Q: Which surface does this nanobody cover on its target, a bird (Neognathae) B30.2/SPRY domain-containing protein?
Target: LSTEQYFSNVMLDPETAHPRLILSEDRKSVRWTDAEQDLPPTTPQRFDASSCVLGYQGFTLGSHYWEVEVARGRTWALGVARRSVPRKGWIPFQPEKGIWAMGRCRSRYRAFTSPVTTLPAPGETGRVRVALDYGEGQVAFYLAEREPPVFTFQKASFGGESVFPFFWVGREGTELCLRGGPPQPLCPPPIPTAAPSSSCPSPDTPRSPLLGPAAADAPLSPAPAQGAEGH
Starting nanobody: QVQLAESGGGLVQPGGSLRLSCSASGGSERIYVMGWYRQAPGKQRELVASIFTFLKPVTNYADSVKGRFTISRDNVEKRVYLEMNNLKPEDTAVYYCNADVRGEQYWGQGTQVTVSS

The two are predicted to dock like this:
């Protein structure tokens, strides 16, 4: 039975955003900030360690897709998360924890399966489409406009919960922008960073390198030397 | 708790038009996303159209209704409309108003639309 795909005009939900994430006024872009400033208050919905944010609208049925442009940066993840995904502490990017995502850390692309799946590097890509089929339990990822998808989670179980667009940005100045929104530009041109910093791979870095999200020492210690990542 | 009430369904001939209305009441949070879903006999409920209203309205439509249906919203009165033109027998379904508040889904009772000669 064919399910009609629906383009979803995703808006980021600032109430879920990690305190150091900066969202644009139209809620269509997100980036990390190291700047000293007043941070928003902790709320039950806000991620407090993982640099994550969710889309405002959750889905409980149908087939939906949205597109994300990587304006700059090489450390990011995106996909969907269940409403019940943990918000506090570092969050393992695993289906068992309610996250179905793919991401990039520097030159490596990964789908966050258990264990993690390494994906072929696609060359240059600035755009990812996420396609959700709630009824069939599928979350598929397309790089640029290419077919077939670079990865598909099959038989995902969402437990009857709303699932939300899910985003994680690395601290090196990665910026993600949602495509296809209102007439306002979605992604500003890249901005050179004065002091680049990157942590690899995910914001909830496990203390071991292969337990889903990146090791926790990336958020708690100086970023690893650029290009010195253990290949 | 958000409560939704639909009106405007009915029987219409192919090629005809109907206008559905839905009003939202209750709840304390602003509702940014409202829309219409439909469910035909023997099928799963599917999205028809949604309207996202934050700074300015943004609409989305199922491919099967693009160019024929128009969703709109009265921001002040928490009311959403679906103008359905050039109706076809395959549009026959119960149409449900929907509101999404941070993933919590609210549904109306549904209104029957029947397209038949």
């Amino acid at each position: 039975l064919s399910t009609e795909q629906y383009f979803s005009n995703v808006m980021l939900d600032p109430e879920t955003a990690h305190p150091r994430l900066i969202l644009s006024e139209d809620r269509k872009s997100v980036r990390w900030t190291d700047a000293e400033q007043d941070l928003p208050p902790t709320t039950p919905q806000r991620f407090d360690a993982s640099s994550c944010v969710l889309g405002y609208q959750g889905f409980t049925l149908g087939s939906h897709y949205w597109e994300v442009e990587v304006a700059r940066g090489r450390t990011w993840a995106l996909g969907v998360a269940r409403r019940s995904v943990p918000r506090k502490g570092w969050i393992p990017f695993q289906p068992e924890k309610g996250i179905w995502a793919m991401g990039r850390c520097r030159s490596r692309y990964r789908a966050f399966t258990s264990p993690v799946t390494t994906l072929p590097a696609p060359g240059e890509t600035g755009r990812v489409r996420v396609a959700l089929d709630y009824g069939e339990g599928q979350v598929a990822f397309y790089l640029a406009e290419r077919e077939p998808p670079v990865f598909t989670f099959q038989k995902a179980s969402f437990g009857g919960e709303s699932v939300f667009p899910f985003f994680w940005v690395g601290r090196e100045g990665t910026e993600l922008c949602l495509r296809g929104g209102p007439p306002q530009p979605l992604c500003p041109p890249p901005i050179p960073t004065a002091a680049p910093s990157s942590s690899c791979p995910s914001p909830d870095t496990p203390r071991s390198p292969l337990l889903g999200p990146a090791a926790a020492d990336a958020p708690l210690s100086p970023a690893p030397a650029q290009g010195a990542e253990g290949h | 708790q958000v409560q939704l009430a639909e009106s405007g369904g009915g029987l219409v001939q192919p090629g005809g038009s109907l206008r559905l209305s839905c009003s939202a009441s209750g709840g304390s949070e602003r509702i940014y996303v409202m829309g219409w879903y439909r469910q035909a006999p023997g099928k799963q409920r599917e999205l028809v159209a949604s309207i996202f209203t934050f700074l300015k309205p943004v609409t989305n439509y199922a491919d099967s209704v693009k160019g024929r249906f128009t969703i709109s919203r009265d921001n002040v009165e928490k009311r959403v409309y679906l103008e359905m033109n050039n109706l076809k027998p395959e549009d026959t379904a119960v149409y449900y108003c929907n509101a999404d508040v941070r993933g919590e889904q609210y549904w109306g009772q549904g209104t029957q639309v029947t397209v038949s000669s």

A: A patch made mostly of loops, where the target's Met11, Tyr56 and Leu61 offer nonpolar packing among charged residues such as Asp13, Glu25 and Arg83. Numbering runs sequentially along each chain, without an antibody scheme. All structures and binding effects here come from computation rather than measurement.

Q: Round one is F52W/D100T/V101A. The binder's Phe52, in CDR2, packs against target Met11. In CDR3, Asp100 touches target Gln57 and hydrogen-bonds to the Gly58 backbone, while Val101 grazes Tyr56. In which direction is binding predicted to move?

A: Steeply downward. No reliable bound arrangement emerges, and the blame cannot be divided among three simultaneous swaps.

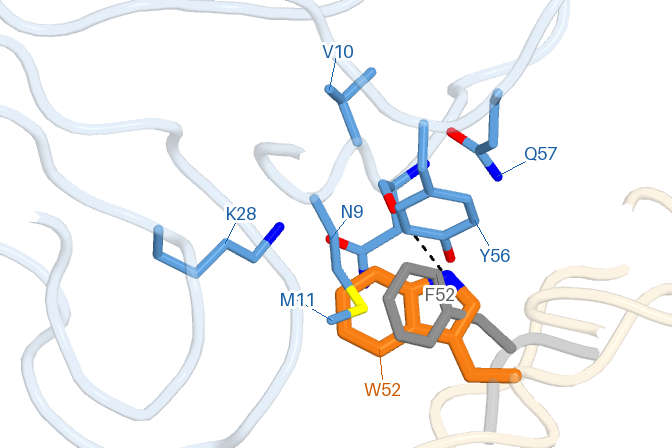
F52W near target Asn9, Met11 and Tyr56, with the old side chain gray, the new one orange and target residues blue. Each close-up shows one of several predicted models, with close polar atoms joined by dashes; the description keeps to bonds found in a majority of the models.

Q: Next is R102K. Arg102 in CDR3 forms a salt bridge with target Asp13 and lies against Glu15 and Tyr56. Is the prediction favourable or unfavourable?

A: Unfavourable, with an uncertain pose. Lysine keeps the charge, so arginine's reach and flat guanidinium group may be what matters.

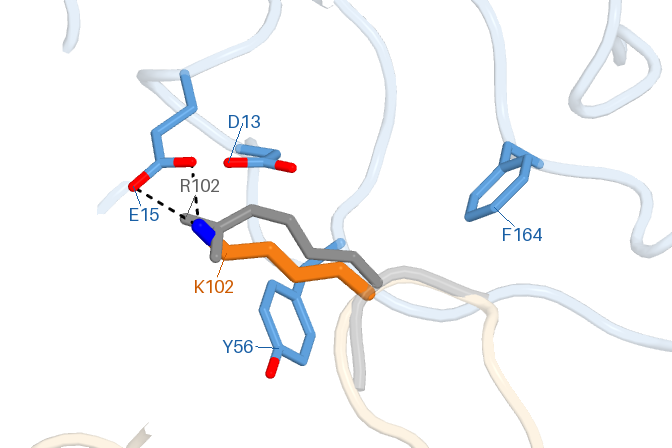
R102K beside target Asp13, Glu15 and Tyr56.

Q: Y32W/R102K/E104Y repeats that swap while replacing CDR1's Tyr32, which rests on target Tyr56, and CDR3's Glu104, which pairs with target Arg83. How does predicted affinity change?

A: It probably falls, and again the placement is unreliable. R102K already hurts alone, so this says little about the two aromatic swaps.

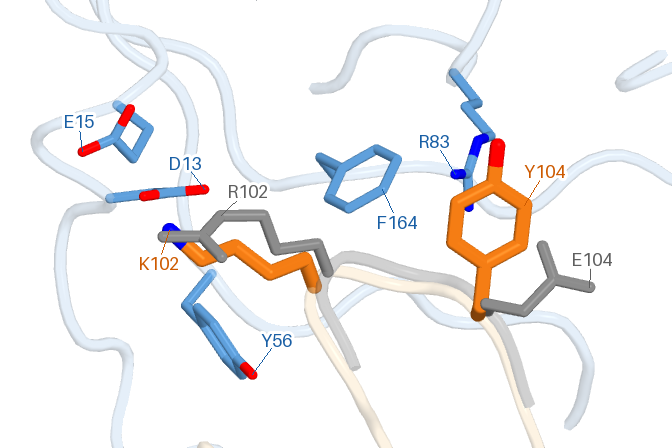
R102K/E104Y laid onto the earlier pose, near target Asp13, Tyr56 and Arg83.

Q: The binder's Val101 only brushes target Tyr56. Would V101I be a step backward?

A: More like standing still, by the prediction. Isoleucine makes the same faint contact, and framework Arg45 leaves target Leu61. The extra carbon seems to find nothing useful, and the starting design remains the current lead.

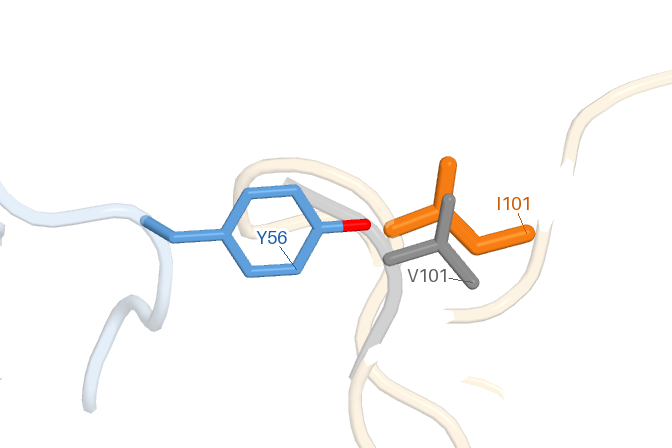
V101I beside target Tyr56.

Q: Gln105 in CDR3 hydrogen-bonds to the backbone of target Gly58. Would Q105H strengthen the grip?

A: Yes, predicted binding strengthens, and this becomes the current lead. Histidine keeps the bond, while framework Arg45 and Trp107 lose their packing with target Leu61. A stiffer side chain might hold the bond more easily, but the contacts do not explain the gain.

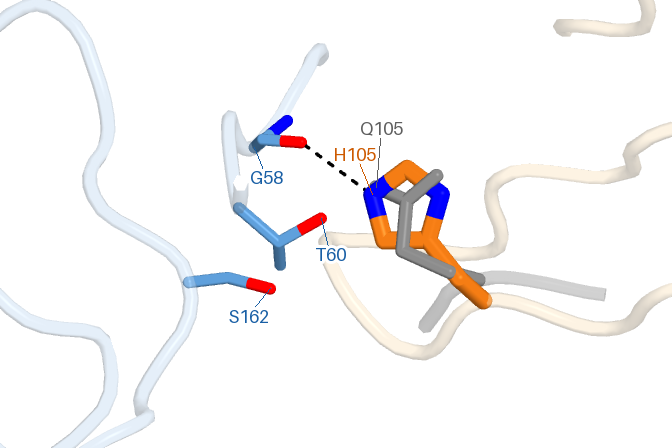
Q105H near target Gly58, Thr60 and Ser162.

Q: In that lead, CDR1's Val33 nestles against target Tyr56 and Gln57. Which way does V33L push predicted binding?

A: Far downward, leaving no trustworthy pose. Leucine is longer and branches farther from the backbone, so it may overfill a space that suits valine.

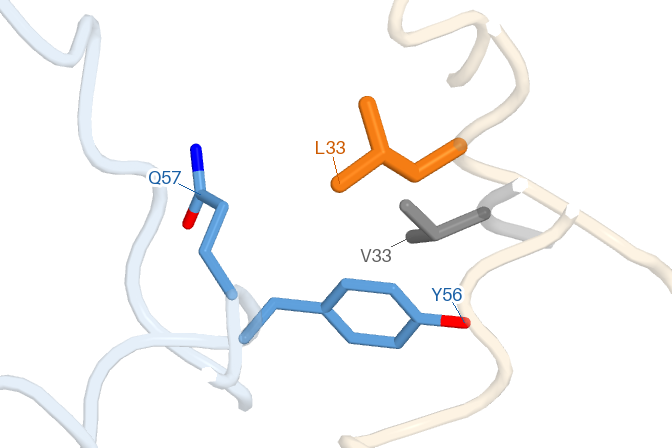
V33L against target Tyr56 and Gln57.

Q: D100P replaces the binder aspartate that hydrogen-bonds to the target's Gly58 backbone. Is that favourable or unfavourable?

A: Strongly unfavourable in the prediction, and the complex cannot be placed with confidence. Proline has no polar side chain for that bond, and its ring may also distort CDR3.

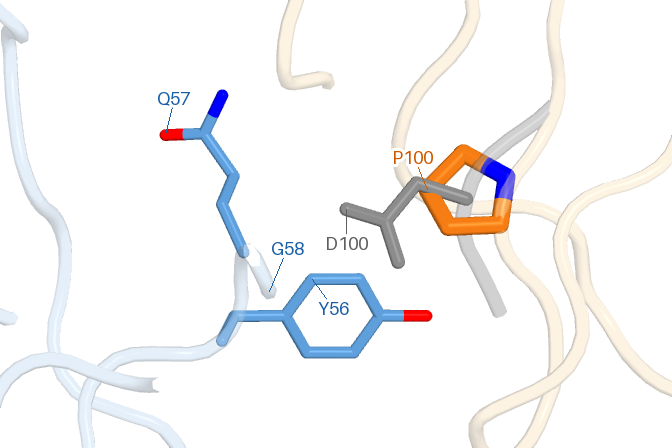
D100P laid onto the earlier pose, near target Tyr56, Gln57 and Gly58.

Q: R102K returns, now alongside the binder's His105. Arg102 still bridges to target Asp13 and touches Glu15 and Tyr56. What happens to affinity?

A: It is predicted to drop. The pose shifts, and Lys102 makes a backbone hydrogen bond to target Arg83 but no salt bridge to Asp13. The binder's Val33 leaves Tyr56 and its Gly103 lets go of Arg83, while its Asn60 trades a bond to target Phe7 for one to Asn9. Positive charge alone seems insufficient to anchor this loop.

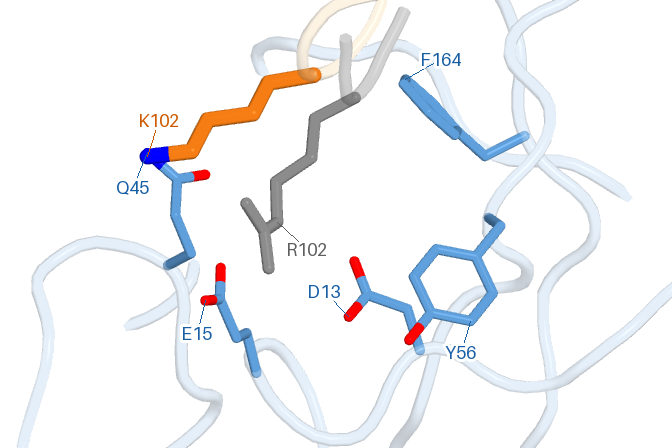
R102K near target Asp13, Glu15, Tyr56 and Phe164.

Q: CDR3's Gly103 uses its backbone to hydrogen-bond with target Arg83 and Ser162. Would G103F be a step backward?

A: Yes, predicted binding worsens greatly, with no dependable pose. Glycine probably lets the backbone approach closely, whereas a phenyl ring needs room and restricts how the loop bends.

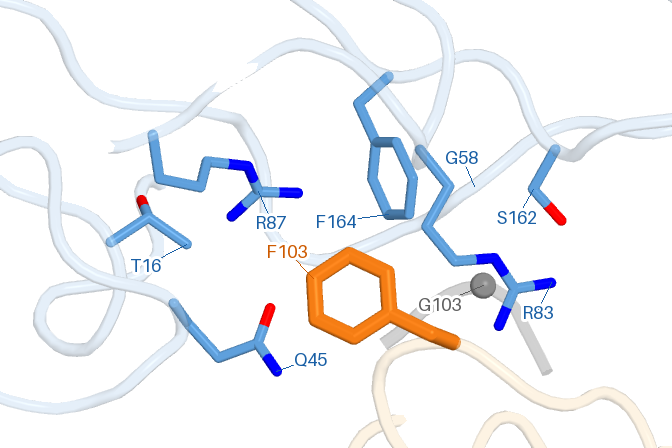
G103F laid onto the earlier pose, near target Arg83, Ser162 and Phe164.

Q: The binder's Phe52 now lies against target Met11 and Tyr56. Would F52H tighten the hold?

A: Yes, the modelled hold tightens, and F52H joins the current lead. In a shifted pose, His52 keeps Met11, gives up Tyr56, and both packs against target Asn9 and hydrogen-bonds to its backbone. The binder's Asn60 also gains packing with Phe7, and its Arg102 with Asp13. Histidine likely suits this spot by combining a flat ring with nitrogens that can hydrogen-bond.

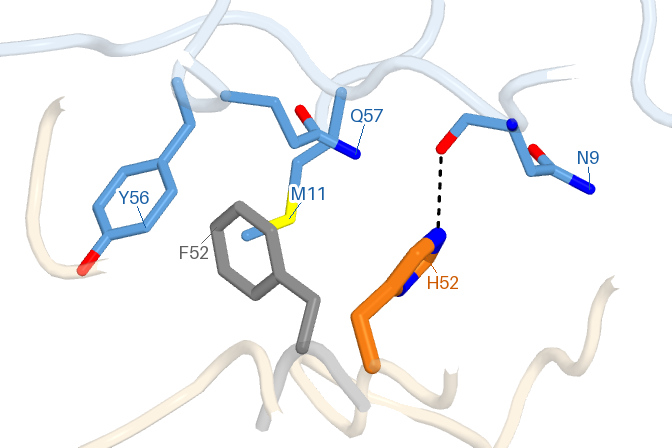
F52H among target Asn9, Met11 and Tyr56.

Q: Nearby in CDR2, Phe54 contacts target Met11 and Arg27. In which direction does F54L take binding?

A: Sharply downward, as computed, and the pose becomes doubtful. In this version of the loop, leucine may be unable to replace the ring's broad contact.

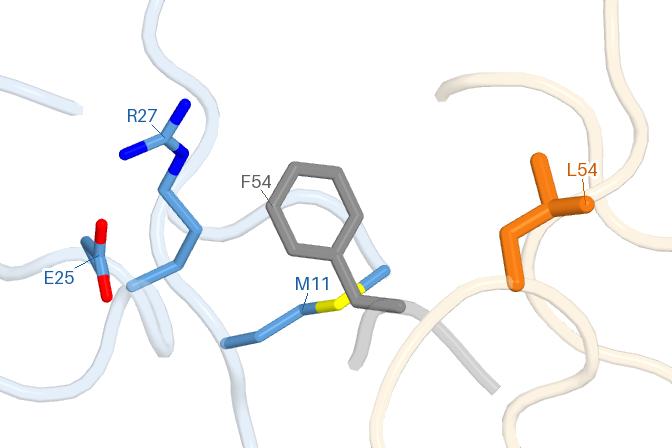
F54L laid onto the earlier pose, near target Met11, Glu25 and Arg27.

Q: CDR2's Leu55 sits against target Glu25 and Asp26. Is L55K expected to be favourable or unfavourable?

A: Favourable in the prediction, so it enters the current lead. Lys55 only skims Glu25, and the binder's Glu104 loses its packing with target Arg83. A positive side chain plausibly suits two acidic neighbours better than a greasy one does, even without close contact.

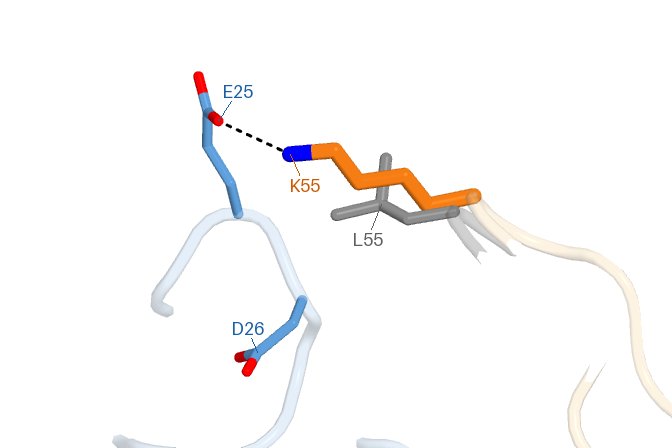
L55K beside target Glu25 and Asp26.

Q: Now S50T/F54L/E104V. CDR2's Ser50 hydrogen-bonds to target Tyr6, Phe54 touches target Met11, Arg27 and Tyr56, and Glu104 has its salt bridge to Arg83. How does predicted affinity respond?

A: It probably rises, and all three swaps are carried forward. Thr50 keeps the hydrogen bonding and adds packing against Tyr6, presumably through its methyl group. Leu54 settles against target Asp26 and Arg27, the binder's Tyr32 picks up Met11, and Val104 hardly reaches Arg83. No single swap can take the credit. Since F54L alone hurt earlier, its effect seems to depend on the companion swaps or on the newly present Lys55.

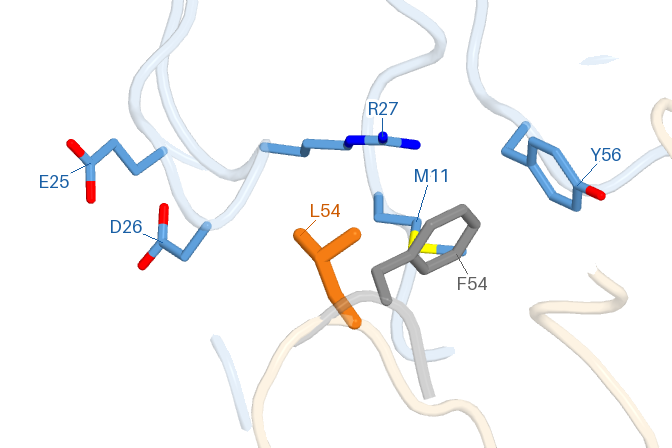
F54L near target Met11, Asp26 and Arg27.

Q: The binder's Asp100 still holds the backbone of target Gly58. Would D100R set the design back?

A: Yes, predicted binding is much worse, and no convincing pose is found. Arginine reverses the charge and adds considerable length, and either could disrupt the fit.

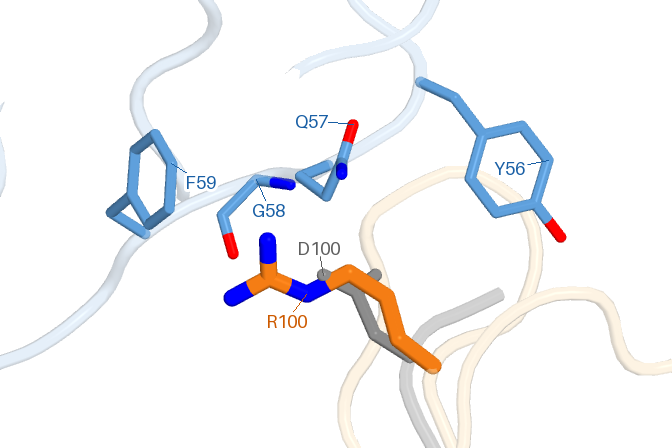
D100R laid onto the earlier pose, near target Gln57, Gly58 and Phe59.

Q: Would D100E, replacing that same Gly58-bound aspartate, strengthen the grip?

A: No, the predicted grip weakens greatly. Glu100 keeps the charge and the hydrogen bond, and even touches target Gln57. Yet the binder's Tyr32, Thr50 and Leu54 lose their packing with target Met11, Tyr6 and Asp26, respectively. The extra methylene may nudge the binder out of register, suggesting that length matters here as well as chemistry.

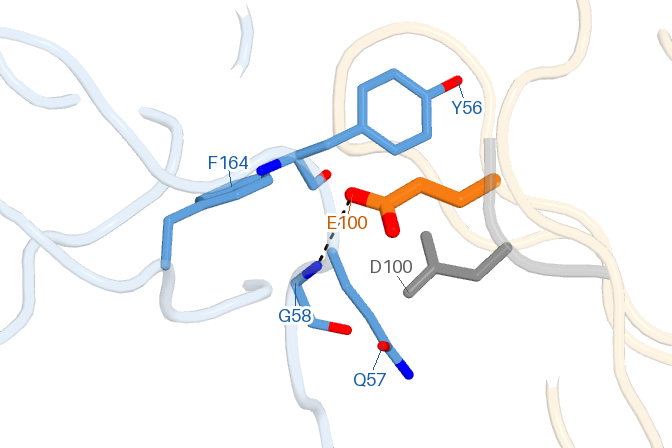
D100E near target Tyr56, Gln57 and Gly58.

Q: CDR1's Arg30 makes only glancing contact with target Tyr56. Where does R30V push binding?

A: Nowhere much; the prediction stays about the same. Valine is just as marginal a contact, so this position probably contributes little. The current lead keeps Arg30.

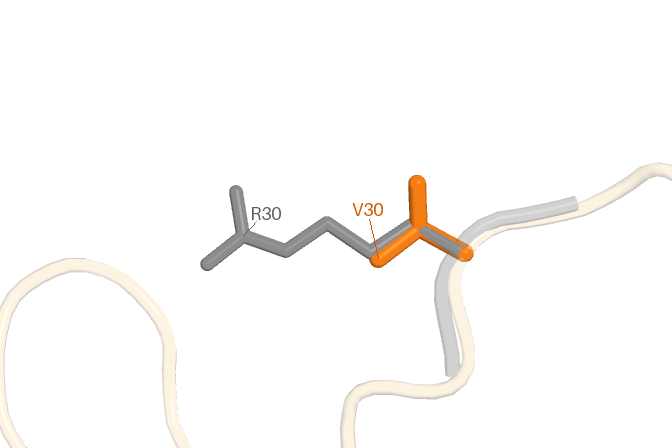
R30V, with no target residue close enough to be drawn.

Q: Which design comes out best overall?

A: The one carrying S50T/F52H/F54L/L55K/E104V/Q105H. It is predicted to bind far better than the start, with a confidently modelled interface in which Lys55 now forms a salt bridge to target Glu25.
Final nanobody: QVQLAESGGGLVQPGGSLRLSCSASGGSERIYVMGWYRQAPGKQRELVATIHTLKKPVTNYADSVKGRFTISRDNVEKRVYLEMNNLKPEDTAVYYCNADVRGVHYWGQGTQVTVSS

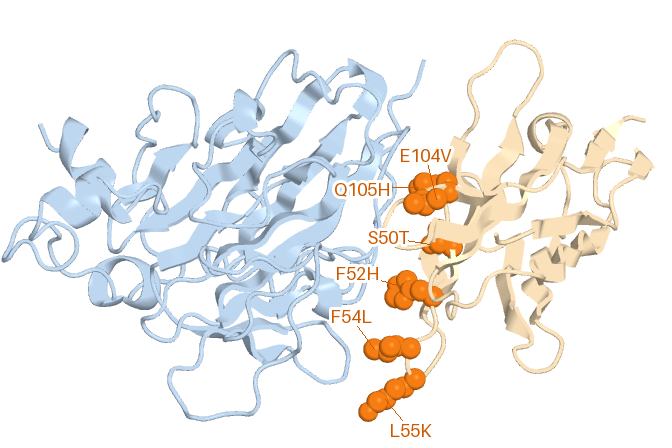
The whole final complex, with the target pale blue, the binder pale orange and side chains that differ from the start as orange spheres.

Q: What does this target want from a binder?

A: The predictions favor a closely fitted CDR3: short, acidic Asp100 and polar His105 bonding to the target's Gly58 backbone, Arg102 pairing with target Asp13, and tiny Gly103 bringing its backbone up to target Arg83 and Ser162. In CDR1, Tyr32 and compact Val33 cover target Tyr56.

In CDR2, they favor a hydrogen-bonding ring at position 52 for target Asn9 and a positive charge at 55 for Glu25. Thr50 against target Tyr6, Leu54 and Val104 are supported only as a set, which also suggests the salt bridge from binder position 104 is dispensable. Binder positions 30 and 101 look tolerant of the single swaps tried there.

The predictions argue against extra bulk at binder positions 33 and 103, lysine at 102, any of the tried replacements for Asp100, and removing the ring at 54 in isolation. Even swaps that preserve charge can cost predicted binding here, apparently because this surface also demands the right length and shape.